Client: The target is a TetR/AcrR family transcriptional regulator from Actinomycetes: MPTASPDARSTSDRGPGRPPVPLERIVSAALRIVDEEGAEALTLRSLAARLKGSTATLYRHFSDRAALIRAVVDQVFGEVELDETLLTQATWDVSLRHVAEAMFATLQAHRNVAPLLLADFPSGPHAVGLRERTLEVLQQRGFEPDEALLTYATLARHVLGFGMQVPRQASLAGPGGAASSVDPTTARGSTARPPGSIDLVEEFRYGLTLMIEGLSNRHESPRSNHDDQAL

The starting nanobody, numbered sequentially along its chain, is: EVQLVESGGGTVQPGGSLRLSCEVSGTFGFIHKMGWDRQAPGKQRELVATISDSGRTKYADSVKGRFAISRDKDKNTVYLEMNNLKPEDTAVYYCDVLTGSYNTGEFTDSWGQGTQVTVSS

Folding the sequences together gives this model.
């Protein structure tokens, strides 16, 4: 029988030590900081605080803030959802519009990421993969390699330019803005969109249509210009 | 450093089949693309097949329909299934990998020592 046991509080206390946080979770937490608090809130220190870890652990993955930003941007490109039927079974203009719309929708879901794209070229596997896929789709339809590259570059910058406007749309009425000088009343007719203003999505899509129409003239019907009879 | 170990080469008769494998290990940020090159005696090295991180494949025209590339992401291993082999497929086959780093933004191309494939009667 028992046992007046000596004190049974043996050394069952565990020392510190947790499994390493997977890189994907680190980058997801970083993206969440940007989405919730803006790009300027993202630092190695603020990320360590969010993860309840140390900055030393993060430096094993990222040498500086620029490396962290590259990973966050690439995570966003990894969220671009492409419909493979539209890429493989539609005409190149429909495929190209689909790529642009998918990229734009993704930037709209991560409105604070667009300013980070100006800091560095996209260089991660998702961003490079998206470019390579788009070039392949175009080249399979007869685009020469240099033309495909210029087309993608132009498209991507159109998407980025409009994606950047969303975080800054609230500042369109900043100092010297016409809205602040025109409407002294707060009538319901004076909502945030004055009469005659154009929605950014409409502008994006209009510009996209113009680019695609211009490409159609250059790619599919060079002889449709009767000016070949040249004067 | 990245280390690549190829296996599965050998000698086979025309019309035969072989399966190459390549395990990638070492230190890298991410794998962007994996693939196989080959070099026949007295010839320049040529691309045979690639597979991207998303699983998209490409093939040289000379091997389309006969070769199939695949990968196992959990093992960082790429495979090349070679069917209906011809004497002109005789070469040293090199595994290659394109890795990248978020720290530098640069890509690094690495390849292994090669494995011999010989197709002879």
């Amino acid at each position: 029988m028992p046992t007046a046991s000596p004190d049974a509080r043996s050394t069952s206390d565990r020392g510190p030590g947790r499994p390493p946080v997977p890189l994907e979770r680190i980058v997801s937490a970083a993206l969440r900081i940007v989405d919730e608090e803006g790009a300027e809130a993202l630092t190695l220190r603020s990320l360590a605080a969010r993860l309840k870890g140390s900055t030393a652990t993060l430096y094993r993955h990222f040498s500086d803030r620029a490396a962290l930003i590259r990973a966050v941007v690439d995570q966003v490109f990894g969220e671009v959802e492409l419909d493979e039927t539209l890429l493989t079974q539609a005409t190149w203009d429909v495929s190209l519009r689909h790529v642009a719309e998918a990229m734009f929708a993704t930037l709209q879901a991560h409105r604070n990421v667009a300013p980070l794209l100006l800091a560095d070229f996209p260089s991660g596997p998702h961003a490079v993969g998206l470019r390579e896929r788009t070039l392949e789709v175009l080249q399979q339809r007869g685009f020469e390699p240099d033309e495909a590259l210029l087309t993608y570059a132009t498209l991507a910058r159109h998407v980025l330019g409009f994606g950047m406007q969303v975080p800054r749309q609230a500042s369109l009425a900043g100092p010297g803005g016409a809205a602040s000088s025109v409407d002294p009343t707060t009538a319901r007719g004076s909502t945030a969109r004055p009469p005659g203003s154009i929605d950014l999505v409409e502008e994006f899509r209009y510009g996209l249509t113009l680019m695609i129409e211009g490409l159609s003239n250059r790619h599919e019907s060079p002889r449709s210009n009767h000016d070949d009879q040249a004067l | 450093e990245v280390q690549l170990v190829e296996s599965g080469g050998g000698t086979v008769q025309p019309g035969g089949s072989l399966r190459l494998s390549c395990e990638v290990s070492g230190t890298f940020g991410f794998i962007h693309k994996m693939g196989w090159d080959r070099q026949a005696p007295g010839k320049q090295r040529e691309l045979v097949a690639t597979i991207s991180d998303s699983g998209r494949t490409k093939y040289a025209d000379s091997v389309k329909g006969r070769f199939a590339i695949s990968r196992d992401k959990d093992k960082n291993t790429v495979y090349l299934e070679m069917n209906n082999l011809k004497p002109e497929d005789t070469a040293v086959y090199y595994c290659d990998v394109l890795t990248g780093s978020y720290n530098t933004g640069e890509f690094t191309d690495s390849w292994g020592q090669g494995t011999q494939v010989t197709v002879s009667s």

Consultant: Every structure and effect on binding here is a computed estimate, presumably reasonable but never measured.

Client: The first trial is F30M/F107Y, in the binder's CDR1 and CDR3 loops. What happens?

Consultant: It is predicted to be deleterious. Originally, binder Phe30 rests on target Gly124 and Pro125, and binder Phe107 on target Val128. The variant has no reliable placement, so I can only infer that this patch prefers nonpolar rings.

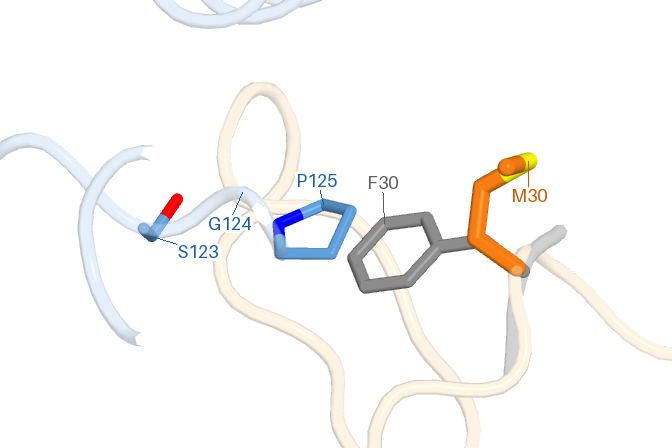
F30M overlaid on the earlier pose near target Ser123, Gly124 and Pro125, with the old side chain gray, the new orange and the target blue. These views use one predicted model apiece and draw its polar contacts as dashes; the text follows the consensus of the predictions, so the two can differ.

Client: What about G29F/S52N, in CDR1 and CDR2?

Consultant: This is predicted to strengthen binding and becomes the current lead. Binder Gly29 had no stable contact, whereas Phe29 lies against target Leu23, His61 and Phe62. Binder Asn103 also gains a hydrogen bond to the target's His61 backbone. Position 52 makes no lasting contact either way, so hydrophobic burial of the ring is a plausible cause, though not isolated.

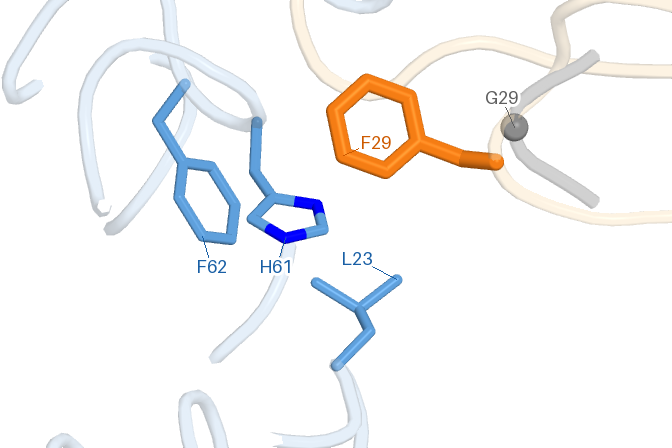
G29F beside target Leu23, His61 and Phe62.

Client: And S54G/G105D, in CDR2 and CDR3?

Consultant: It is computed to be strongly unfavorable. Binder Ser54 had no regular partner, while the Gly105 backbone hydrogen-bonded to target Ser123. With no dependable pose for the variant, the contacts leave the loss unexplained.

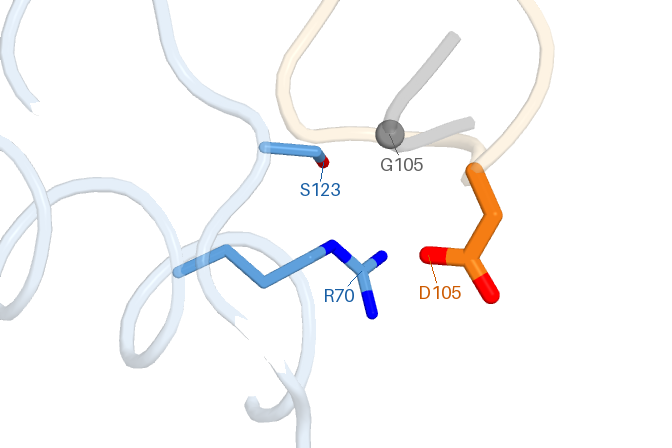
G105D beside target Arg70 and Ser123.

Client: How does K58R/N103T, in those same loops, fare?

Consultant: It is predicted to weaken binding greatly. Binder Lys58 only grazes target Glu136, but binder Asn103 hydrogen-bonds with target His61, Ser63 and Arg70. Shorter, branched threonine may not sustain that network, although the variant's placement is uncertain.

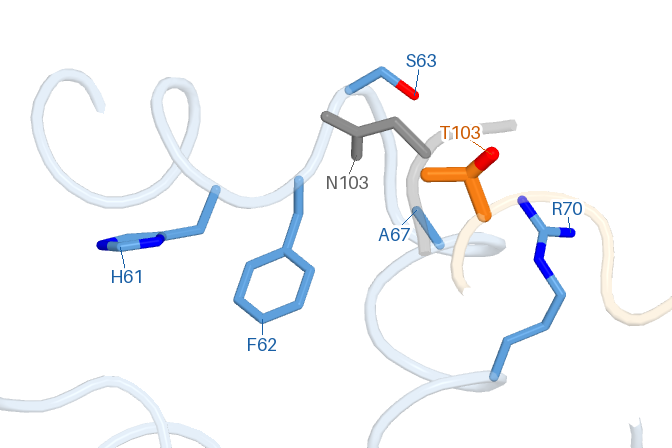
N103T among target His61, Phe62, Ser63 and Arg70.

Client: What does D53V/R56Q do in CDR2?

Consultant: The pair is computed to be unfavorable. Binder Asp53 brushes target Pro125 and His126, while binder Arg56 forms salt bridges with target Glu84 and Glu136, despite lying against the target's like-charged Arg133. Neutral glutamine cannot form those bridges, a possible cost that no trustworthy pose confirms.

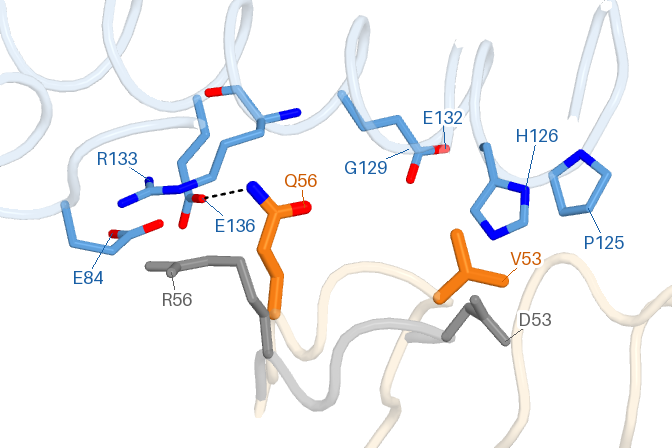
D53V/R56Q near target Glu84, Pro125, His126, Arg133 and Glu136.

Client: What about F30D/G105P?

Consultant: It is predicted to be highly deleterious, with no settled pose. Aspartate puts charge where the binder's ring covered target Gly124 and Pro125. Proline restricts the binder backbone that bonded to target Ser123 and removes its amide hydrogen. Either could matter.

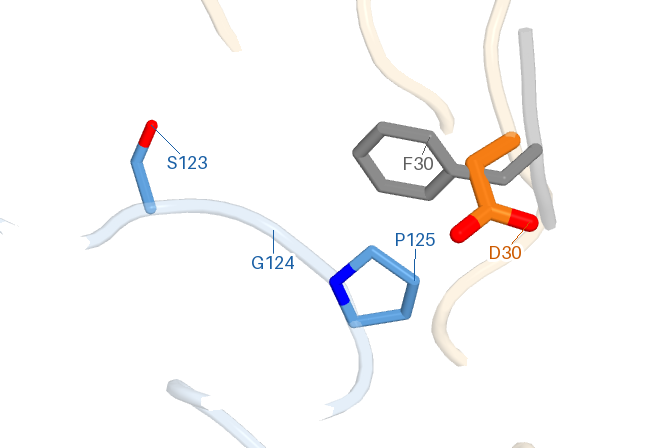
F30D overlaid on the earlier pose near target Ser123, Gly124 and Pro125.

Client: And F29L/G105D?

Consultant: Binding is predicted to weaken sharply. The binder gives up its ring against target Leu23, His61 and Phe62, along with its glycine beside target Ser123. The variant cannot be placed reliably, and the blame cannot be divided.

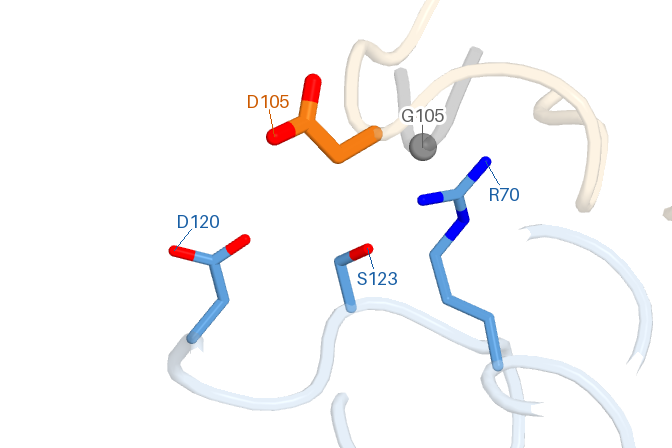
G105D near target Arg70, Asp120 and Ser123.

Client: How about G100Y/G105D, both in CDR3?

Consultant: This is computed to be strongly favorable, and both substitutions join the current lead. Binder Gly100 had no consistent contact, but Tyr100 covers target Gly124 and Pro125. Binder Asp105 hydrogen-bonds to target Ser123, as glycine did, and adds contact with the target's oppositely charged Arg70. The pose shifts: binder Phe30 reaches target His126, and binder Phe107 trades target Ser123 for Pro125. Since G105D also appears in two losing pairs, tyrosine may drive the gain, but neither is tested alone.

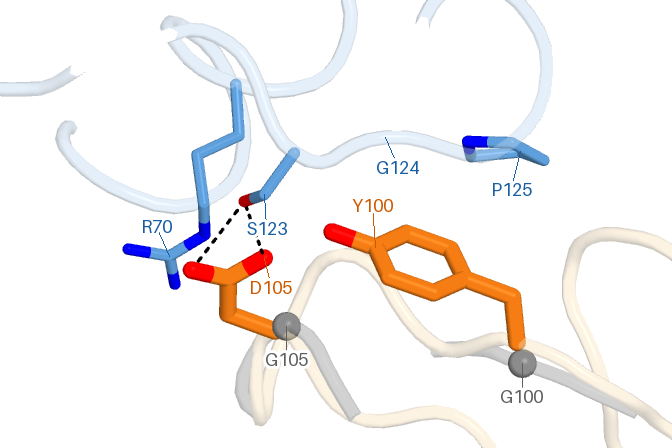
G100Y/G105D with target Arg70, Ser123, Gly124 and Pro125.

Client: What comes of F30L/K58R?

Consultant: It is predicted to be deleterious. Binder Leu30 keeps target Pro125 but loses His126, while binder Arg58 turns a glancing contact with target Glu136 into a salt bridge. The bridge apparently cannot make up for the missing ring.

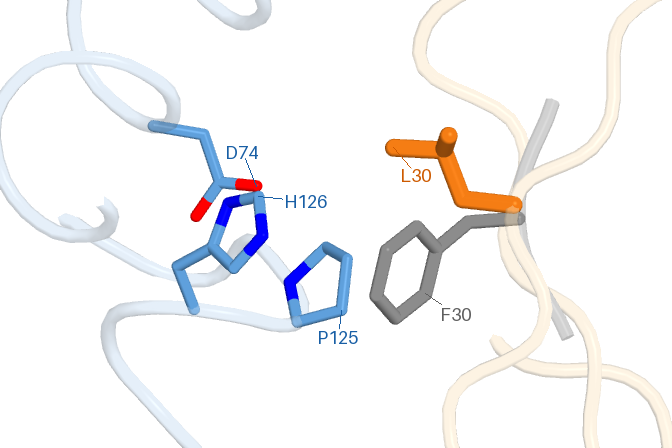
F30L near target Asp74, Pro125 and His126.

Client: And F29W/F30Y?

Consultant: That trial is computed to be unfavorable. Binder Trp29 meets target His61 instead of Leu23 and Phe62. Binder Tyr30 stays on target Pro125 and replaces packing against His126 with a hydrogen bond. Tryptophan may be too bulky for its patch, though tyrosine could also contribute.

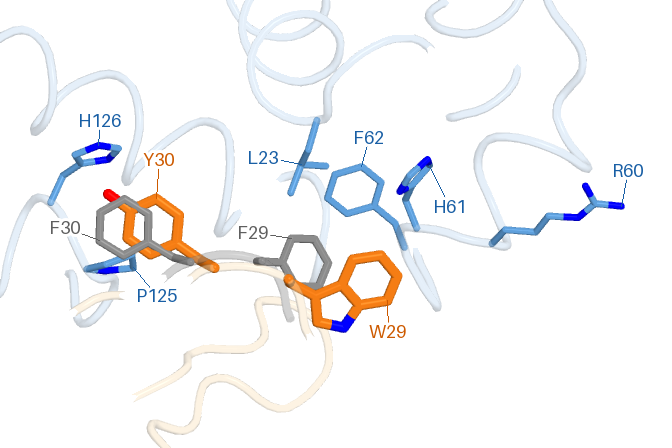
F29W/F30Y with target Leu23, His61, Phe62, Pro125 and His126.

Client: What does Y102F/D105M do in CDR3?

Consultant: It is predicted to weaken binding substantially. Binder Phe102 retains tyrosine's packing but, lacking the hydroxyl, loses the hydrogen bond to target Asp74. Binder Met105 still touches target Arg70 but drops the bond to Ser123. The pose moves, and binder Phe29 leaves target Leu23 and Phe62. Those polar bonds may hold the nanobody in register.

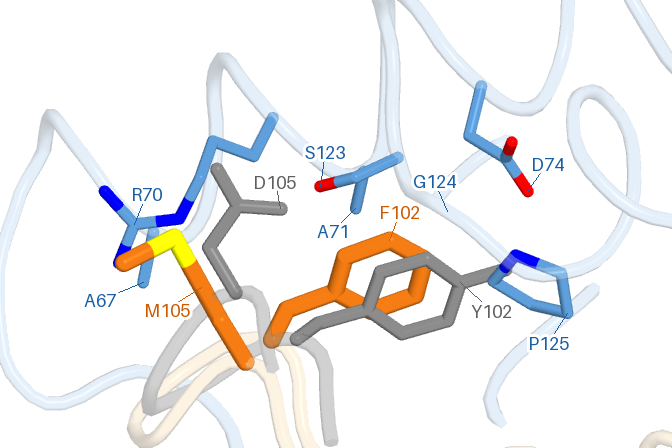
Y102F/D105M near target Arg70, Asp74, Ser123 and Pro125.

Client: How does Y102M/F107V compare?

Consultant: It is computed to be very unfavorable. In the current lead, binder Tyr102 spans target Arg70, Ala71, Asp74 and Pro125, and binder Phe107 covers target Pro125 and Val128. Removing both rings probably sacrifices broad packing, as well as the hydroxyl bond, but no credible pose emerges.

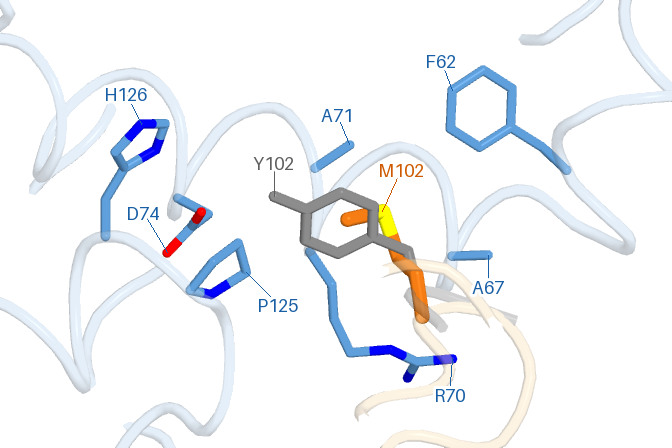
Y102M among target Arg70, Ala71, Asp74 and Pro125.

Client: What about H32I/T104Q, in CDR1 and CDR3?

Consultant: The predicted effect is strongly deleterious. Binder His32 touches target Pro125 and Val128 and hydrogen-bonds to Glu132; nonpolar isoleucine keeps only Pro125, in an altered pose. Binder position 104 has no persistent contact before or after, making the histidine's loss the likelier cause.

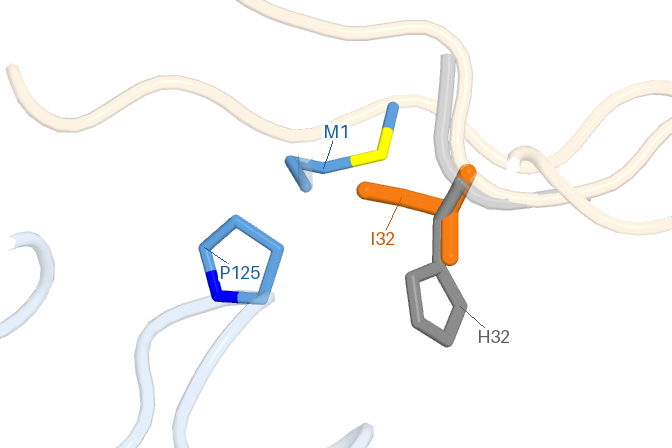
H32I near target Met1 and Pro125, with the old binder overlaid on the new pose.

Client: And F30N/N103M?

Consultant: This is predicted to weaken binding markedly. Binder Asn30 keeps target Pro125 but not His126. Binder Met103 lies against target Arg60, His61 and Ser63 without any of asparagine's hydrogen bonds. As the pose changes, binder Tyr102 loses its backbone bond to target Arg70. Packing seems a poor replacement for that polar network.

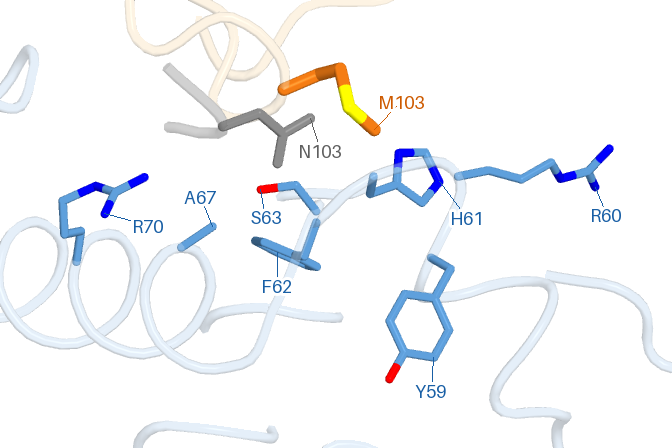
N103M near target Arg60, His61, Phe62, Ser63 and Arg70.

Client: What happens with F30H/F107I?

Consultant: It is computed to be highly unfavorable. The two binder phenylalanines together cover target Pro125, His126 and Val128. A more polar ring and a branched aliphatic chain may cover them less well, though the variant's position is unresolved.

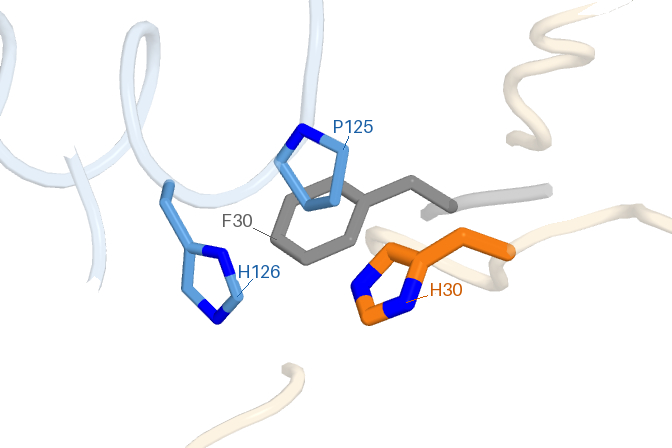
F30H beside target Pro125 and His126.

Client: How about F29L/Y100V?

Consultant: The pair is predicted to be severely deleterious. Binder Phe29 sits on target Leu23 and Phe62, and binder Tyr100 on target Gly124 and Pro125. Smaller side chains may fall short of these surfaces, but there is no convincing pose to check.

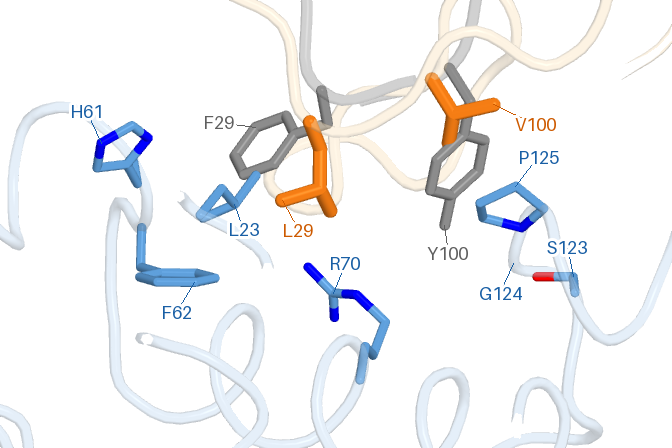
F29L/Y100V with target Leu23, Phe62, Gly124 and Pro125.

Client: Which design is best overall?

Consultant: The one carrying G29F/S52N/G100Y/G105D is predicted to bind far better than the start, with a confidently modelled interface: EVQLVESGGGTVQPGGSLRLSCEVSGTFFFIHKMGWDRQAPGKQRELVATINDSGRTKYADSVKGRFAISRDKDKNTVYLEMNNLKPEDTAVYYCDVLTYSYNTDEFTDSWGQGTQVTVSS

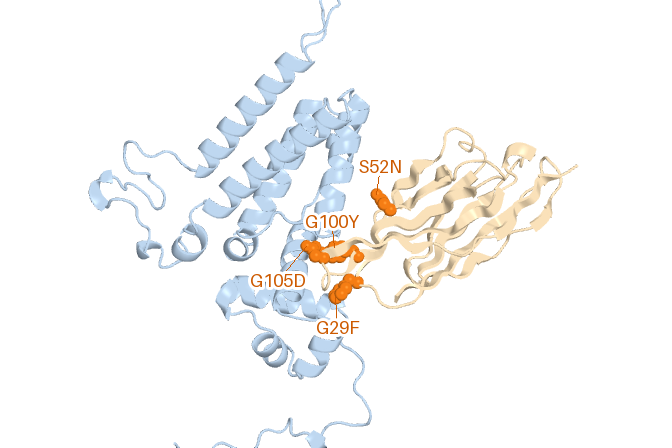
The final complex, with the target pale blue, the binder pale orange and the substituted side chains as orange spheres.

Client: So what does this target want from a binder?

Consultant: The predictions favor aromatic coverage of two patches. Binder Phe29 suits target Leu23 and Phe62, while binder Phe30, Tyr100, Tyr102 and Phe107 surround target Pro125.

They also favor specific polar partners: binder His32 for target Glu132, the binder's Tyr102 hydroxyl for target Asp74, binder Asn103 for the target's His61 and Ser63 backbone, and positively charged binder Arg56 for target Glu84. Binder Asp105 fits beside target Arg70 and Ser123, though it appears in an improvement only alongside binder Tyr100.

They disfavor replacing the rings with smaller or more polar groups, enlarging position 29 to tryptophan, and trading hydrogen bonds for hydrophobic bulk. Because the substitutions come in pairs, each single-position preference remains an inference.